# Tuning a nanobody against ribosome-binding factor A

The target is ribosome-binding factor A from a Clostridiales bacterium: MSFRIDRLNSEMRKVIADVIDNKIKDPRVTQMVSVTNVEVAKDLKTAKVYLSIFGDEDKCKATFEAIRNAAGFIRKELSVAFSEIRSVPSLEFKLDTSMQYSSKIESILEDIKNGGGNNGN

The starting binder is a 124-residue nanobody: QVQLQESGGGLVQAGGSLRLSCAASGRTSDIHAMGWFRQAPGKEREFVAAVELRRGRTYYADSVKGRFTISRDNAKNTVFLQMNSLKPEDTAVYYCAGKFDEVTGGGPRPDYYWGKGTQVTVSS

A model of the two together, with the target as the first chain:
Amino acid sequence: MSFRIDRLNSEMRKVIADVIDNKIKDPRVTQMVSVTNVEVAKDLKTAKVYLSIFGDEDKCKATFEAIRNAAGFIRKELSVAFSEIRSVPSLEFKLDTSMQYSSKIESILEDIKNGGGNNGN
Amino acid sequence: QVQLQESGGGLVQAGGSLRLSCAASGRTSDIHAMGWFRQAPGKEREFVAAVELRRGRTYYADSVKGRFTISRDNAKNTVFLQMNSLKPEDTAVYYCAGKFDEVTGGGPRPDYYWGKGTQVTVSS
């Protein structure tokens, strides 16, 4: 079963990328989007979809929100592509910020430094 | 592993032109897109331009639209940045980046690789 989850993650990533690139018609999707990773939960009910978006920061934020708002459409396209699966997972989109901007990295570091209620509880 | 090699940087007067190139080698069959970022001293790295290698769609930062053109060599995994009407504020190290087709699971991983950079200096 772990082999099937890894394959499912990879195949879903390709379909999601194709839908974002070619099928979403929202004019706010203006920037180049990469689907960097898909993590389907073990119970197959949810999936995390990690996005990296190239471009000016304000346009990247608008593109990200447009993709999040299209989650239902993207999920519908997944059901067509994966008809053998009883129910495709619901999607949670996340930004992958690993190499984008130093100001974003600094904001994350400040949150860690100032967030006294971290995972220490 | 992918390596990205930039070339074409140098010193040019304001109003002049330069053409940067970036060649990808190694596991290049997985690259979906290539592009350019730049970083001036004391400033954040910023996006400049990108092109999707399969579909040919291009993307530009507002600050370079109409002056810079990204293009590709269909026979090679090579992209070019034609920079016209250069201004002193275009002075920076220009980095090539390549976006990959697939990222394996198991944790955070960059969706692209960086070149070492090439210096562009625009004198007034």

The site on the target includes strand residues M32 to N37, S52 and F54. Around them lie helical positions such as S10, R13, D21, N22 and S103, and loop residues such as Q31, M99 and Y101.

Nothing here has been made or tested; all structures and binding effects are computed. Numbering runs sequentially along each chain, without an antibody scheme, and residues are the nanobody's unless assigned to the target. Each mutant is built from, and compared with, the best design so far, called the working design. Initially that is the starting nanobody, which has no reliably modelled position on the target.

## 1. R55I and V103Y

R55I in CDR2 with V103Y in CDR3 is predicted to make a worse binder. The pair removes a positive charge and adds aromatic bulk, but neither parent nor mutant docks convincingly, so there are no contacts to explain the drop. Both edits are discarded.

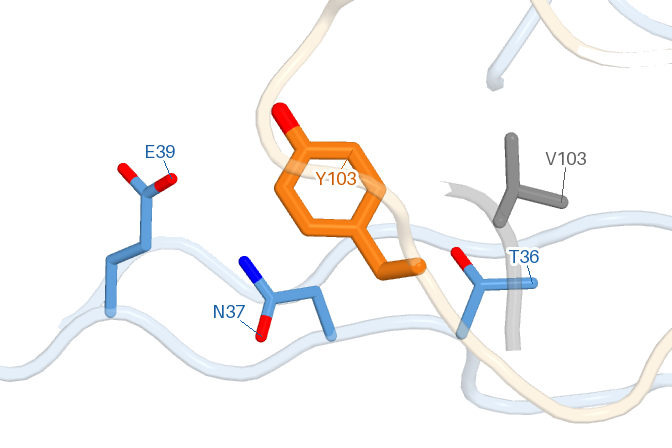
V103Y near target T36, N37 and E39, with the old binder overlaid on the new pose, the old side chain gray, the new one orange and target residues blue. Only one of the repeated predictions is pictured each time, with dashes for its possible hydrogen bonds; the description keeps to bonds found in a majority of the models.

## 2. R55Q

The binder bearing R55Q is expected to stick less well than the working design. Glutamine keeps a polar tip while giving up the charge. With the pose still unsettled, we cannot tie the loss to any target partner, and R55 stays.

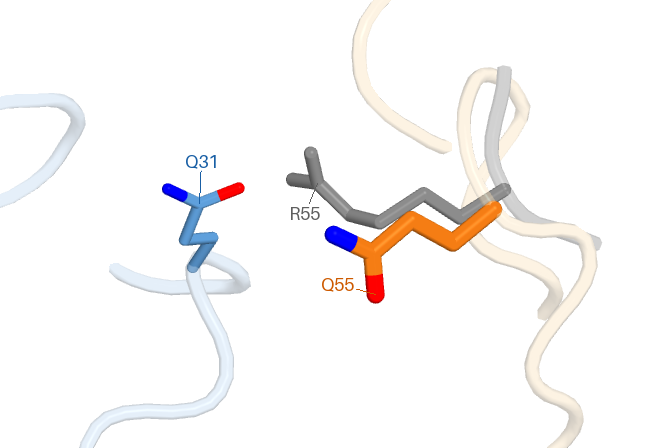
R55Q near target Q31, with the old binder overlaid on the new pose.

## 3. R57Y and D101Y

Under R57Y in CDR2 and D101Y in CDR3, predicted affinity goes down. Tyrosines are common in antibody binding sites, but putting them in place of these opposite charges yields no dependable interface. The cause of the decline is unclear, and neither is kept.

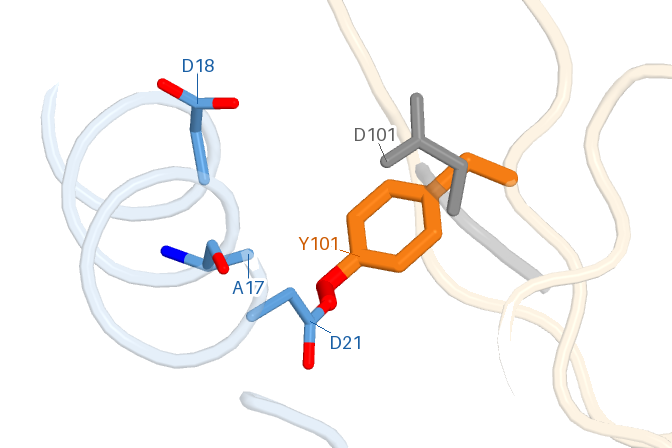
D101Y near target A17, D18 and D21, with the old binder overlaid on the new pose.

## 4. E52D and T104V

The variant with E52D in CDR2 and T104V in CDR3 should, by prediction, bind about as well as the working design. Both edits are modest: one shortens an acid, the other trades a hydroxyl for a methyl. The docking remains uncertain, and we keep the starting sequence.

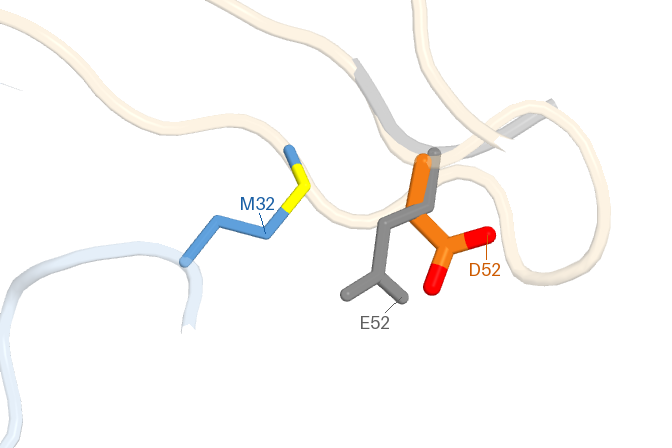
E52D near target M32, with the old binder overlaid on the new pose.

## 5. E52V and K99T

E52V together with K99T, at the start of CDR3, is computed to give a poorer binder. Long charged side chains become short, beta-branched ones. Again there is no trustworthy pose to interpret, and the pair is set aside.

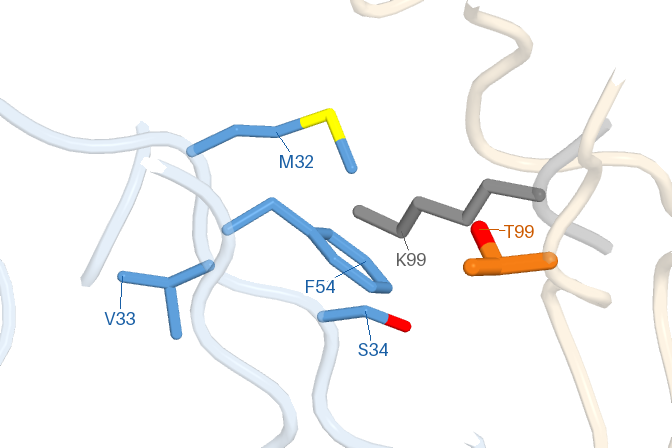
K99T beside target M32, V33, S34 and F54.

## 6. P110L

The binder bearing P110L in CDR3 is predicted to hold the target better than the working design. A well-defined complex now appears, with L110 resting against target strand residues S34 and T36.

Proline restricts the backbone and has no amide hydrogen to donate. Leucine restores that donor and offers a branched, nonpolar side chain, so it plausibly helps the loop lie along the strand. This single edit establishes the new working design.

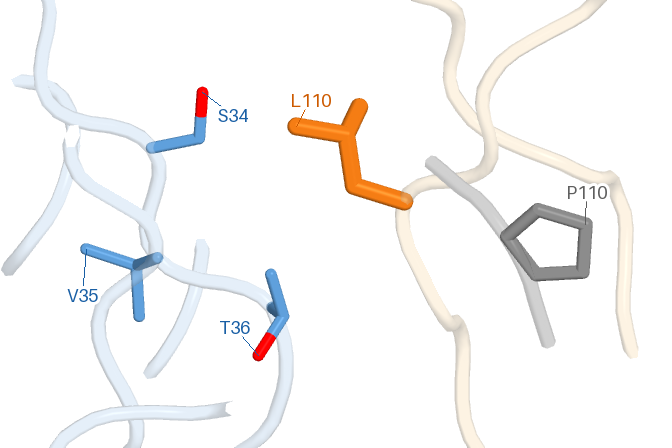
P110L against target S34, V35 and T36, with the old binder overlaid on the new pose.

## 7. R109L and L110Q

Under R109L and L110Q, modelled affinity falls sharply. In the working design, R109 forms a salt bridge with target D96 and a hydrogen bond to target S98, while L110 covers target S34 and T36. Leucine cannot supply those polar bonds, and glutamine makes the neighbouring position polar. The complex loses its definition, either edit could be responsible, and both are rejected.

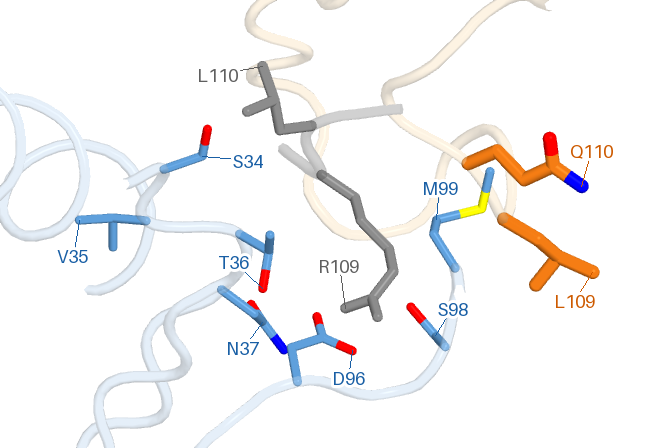
R109L and L110Q overlaid on the earlier pose, near target S34, T36, D96 and S98.

## 8. R55Y and L110N

The R55Y and L110N variant is expected to bind far less tightly than the working design. R55 had been lying against target D21 and hydrogen-bonding to its backbone; the mutant has no reliable pose. Asparagine can donate a backbone hydrogen bond just as leucine can, so the result hints that the side chain at 110 matters too, though R55Y confounds the comparison. We retain neither.

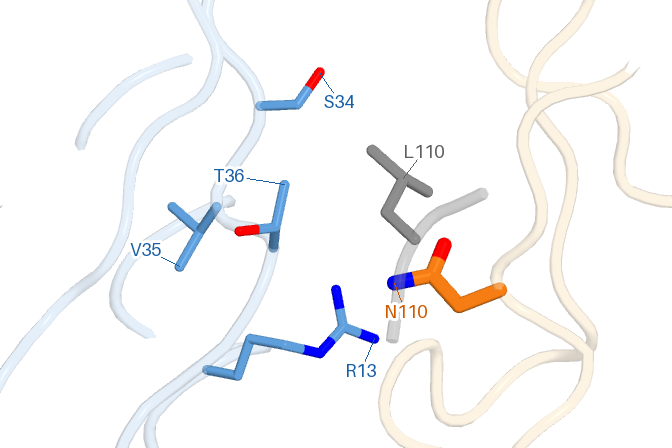
L110N overlaid on the earlier pose, near target R13, S34, V35 and T36.

## 9. R55I and T104Y

R55I paired with T104Y is predicted to be a worse binder. Isoleucine cannot reproduce the hydrogen bond from R55 to the target's D21 backbone, and tyrosine adds bulk where T104 had no consistent partner. The pose becomes uncertain, leaving us unable to divide the blame. The working design stands.

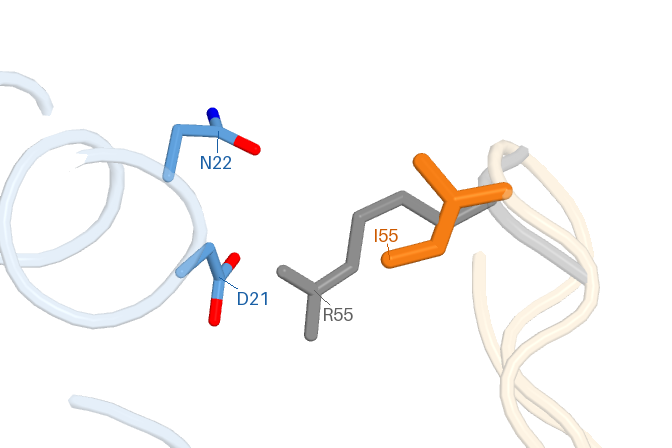
R55I overlaid on the earlier pose, beside target D21 and N22.

## 10. R55I and K99R

The binder bearing R55I and K99R sticks less well than the working design in the prediction. K99 had been lying across target M32 and S34 and hydrogen-bonding to that serine. Arginine preserves the charge, but its broad, flat tip may fit less easily there. Since the R55 hydrogen bond goes too and the mutant docks ambiguously, that remains a guess. Both edits are dropped.

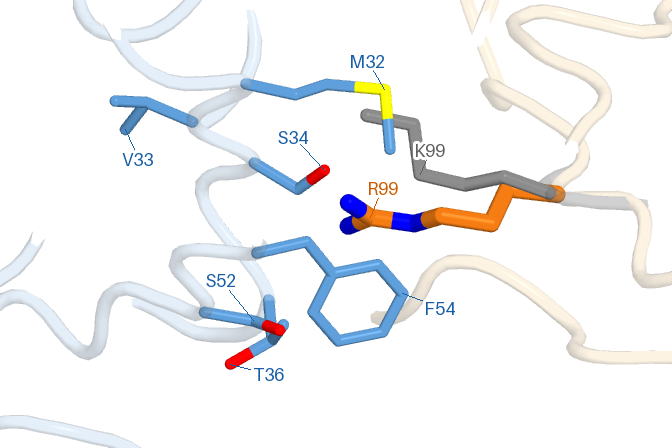
K99R overlaid on the earlier pose, near target M32, S34, S52 and F54.

## 11. E52K and Y112M

Under E52K and the CDR3 edit Y112M, predicted affinity goes up. E52 had placed a negative charge close to target D21. K52 turns that repulsion into a salt bridge, lays its aliphatic stem on target M32 and hydrogen-bonds to the backbone of target V33. M112 meets the same target residues as the tyrosine, F54 and M99, but with a slimmer, flexible side chain.

Elsewhere, H32 gains a hydrogen bond to target S34 and framework E44 gains one to target S103, while R55 switches from the target's D21 backbone to its N22. The charge reversal is an attractive explanation, but this mutant cannot separate the edits. Both enter the working design.

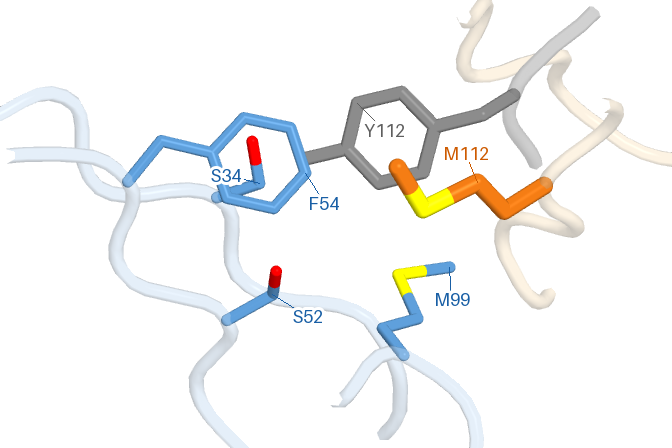
Y112M among target S34, S52, F54 and M99.

## 12. Y59D and L110F

With Y59D in CDR2 and L110F, the variant should bind much less tightly, according to the modelling. Y59 had covered target Q31 and M32, a job poorly suited to a small acid. L110 by now makes a backbone-to-backbone hydrogen bond with target T36 as well as nestling against it, and a phenyl ring might crowd that arrangement. No convincing pose survives to tell us which matters more, and neither edit is kept.

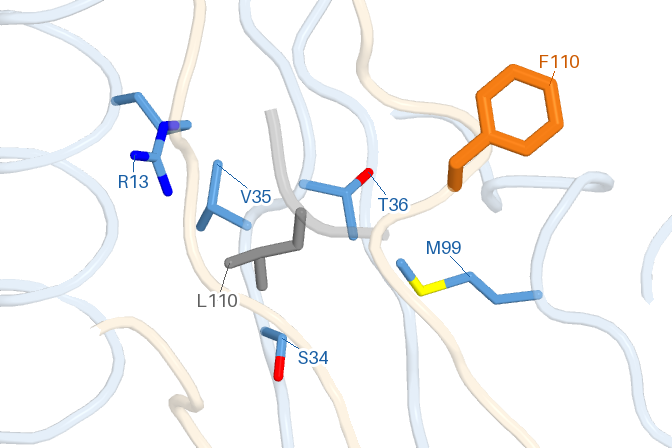
L110F overlaid on the earlier pose, near target R13, S34, T36 and M99.

## 13. R54S and R55I

R54S with R55I is predicted to give a better binder. Position 54 has no persistent target contact as either arginine or serine. At 55, the hydrogen bond to target N22 gives way to isoleucine resting against target D21.

R55I also appeared in mutants 1, 9 and 10, all computed to be worse, but its partner edit and background now differ. Perhaps, with K52 pairing with target D21, CDR2 can spare these arginines. The contacts do not establish which edit helps, and both are carried forward.

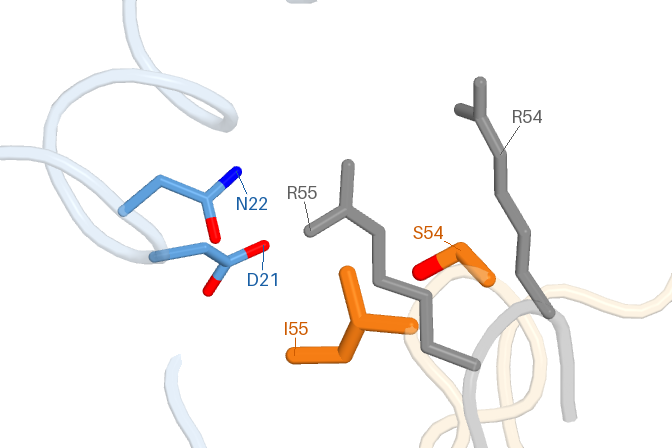
R55I and R54S near target D21 and N22.

## 14. T104Y

The binder bearing T104Y alone is expected to stick less well than the working design. Neither threonine nor tyrosine engages the target consistently, so the contacts offer no explanation; an effect on the shape of CDR3 is possible. This edit may therefore have contributed to the loss in mutant 9. T104 stays.

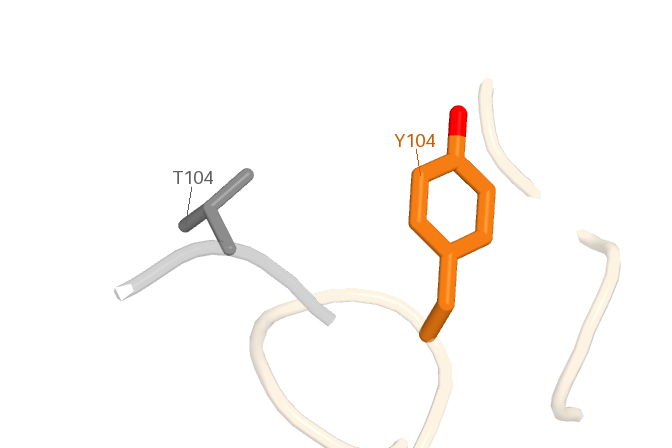
T104Y, with the old binder overlaid on the new pose and no target residue close enough to draw.

## 15. K99Q and R109Y

Under K99Q and R109Y, computed affinity holds roughly steady. Q99 preserves the lysine's hydrogen bonds to target S34 and S52 and its contact with target F54, while losing touch with target M32 and M99. R109, which at this stage simply leans on target N37, is replaced by a tyrosine that does likewise. Neither positive charge seems essential in this combination, but with no clear gain the working design is unchanged.

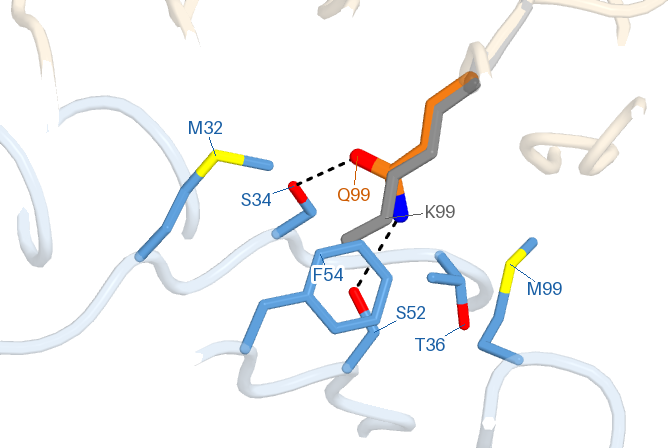
K99Q among target M32, S34, S52, F54 and M99.

## 16. H32D and D101E

The variant with H32D in CDR1 and D101E is expected to bind about as well as the working design. D32 keeps the hydrogen bond to target S34, though not the histidine's packing there. E101 maintains the salt bridge that D101 makes with target R13, and R109 picks up a hydrogen bond to target S98. Preserving the polar pairings probably explains the even result. These edits are not adopted.

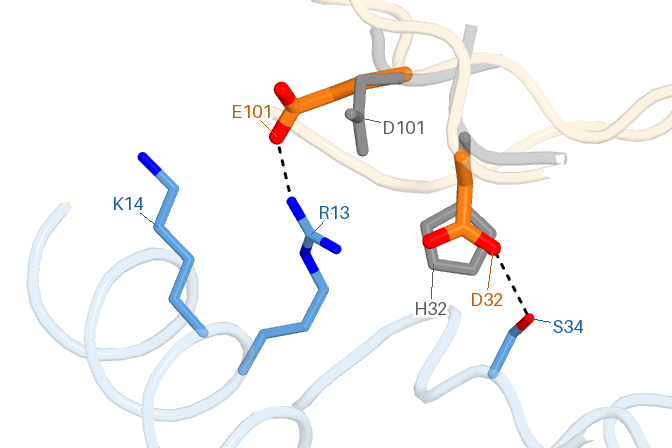
D101E and H32D near target R13, K14 and S34.

## 17. M112Y

M112Y, restoring the original tyrosine, is predicted to make a far worse binder. Methionine had been touching target F54 and M99. The tyrosine keeps the latter but leaves the phenylalanine, meeting target T36 and S52 and hydrogen-bonding to that serine. Framework W114 also gains contact with target M99.

The new contacts evidently do not compensate. Tyrosine did reach target F54 before mutant 11, so it may be that the rigid ring suits the present interface less well than a pliable methionine. This reversal suggests that Y112M contributed to that earlier gain, and M112 stays.

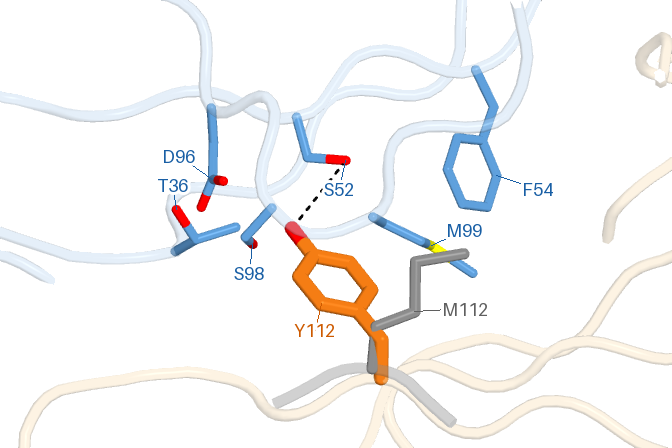
M112Y among target T36, S52, F54 and M99.

## What the target wants

The best design overall is mutant 13, carrying E52K, R54S, R55I, P110L and Y112M. It has a well-defined modelled interface and is predicted to bind far better than the starting nanobody.

Its sequence is: QVQLQESGGGLVQAGGSLRLSCAASGRTSDIHAMGWFRQAPGKEREFVAAVKLSIGRTYYADSVKGRFTISRDNAKNTVFLQMNSLKPEDTAVYYCAGKFDEVTGGGPRLDMYWGKGTQVTVSS

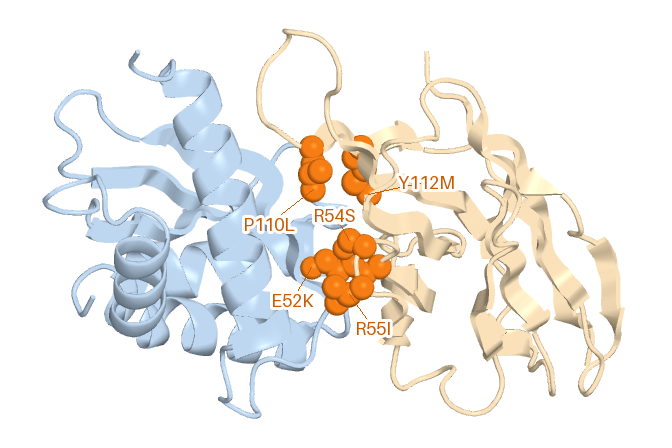
The whole final complex, with the target pale blue, the binder pale orange and side chains that differ from the start as orange spheres.

The predictions favor a CDR3 that lies along the target's strand, with leucine at 110 packing and pairing its backbone against target T36. They favor flexible methionine at 112 against target F54 and M99. These positions have the clearest support from single edits. Framework F37, F47 and W114 extend the aromatic packing around target F54 and Y101, although no mutant probes them.

The modelled interface also pairs complementary charges: lysine at 52 with target D21, and either acid at 101 with target R13. Position 99 appears to suit a long, slender hydrogen bonder, lysine or glutamine, reaching target S34 and S52, while histidine or aspartate at 32 also bonds to target S34. Y59 covers target Q31 and M32, and I55 is favored in the company of S54 and K52.

The predictions argue against proline at 110, tyrosine at 104 and, in the finished interface, tyrosine at 112. More tentatively, because the evidence comes from paired edits, they disfavor an acid at 52, threonine or arginine at 99, aspartate at 59, and glutamine, asparagine or phenylalanine at 110.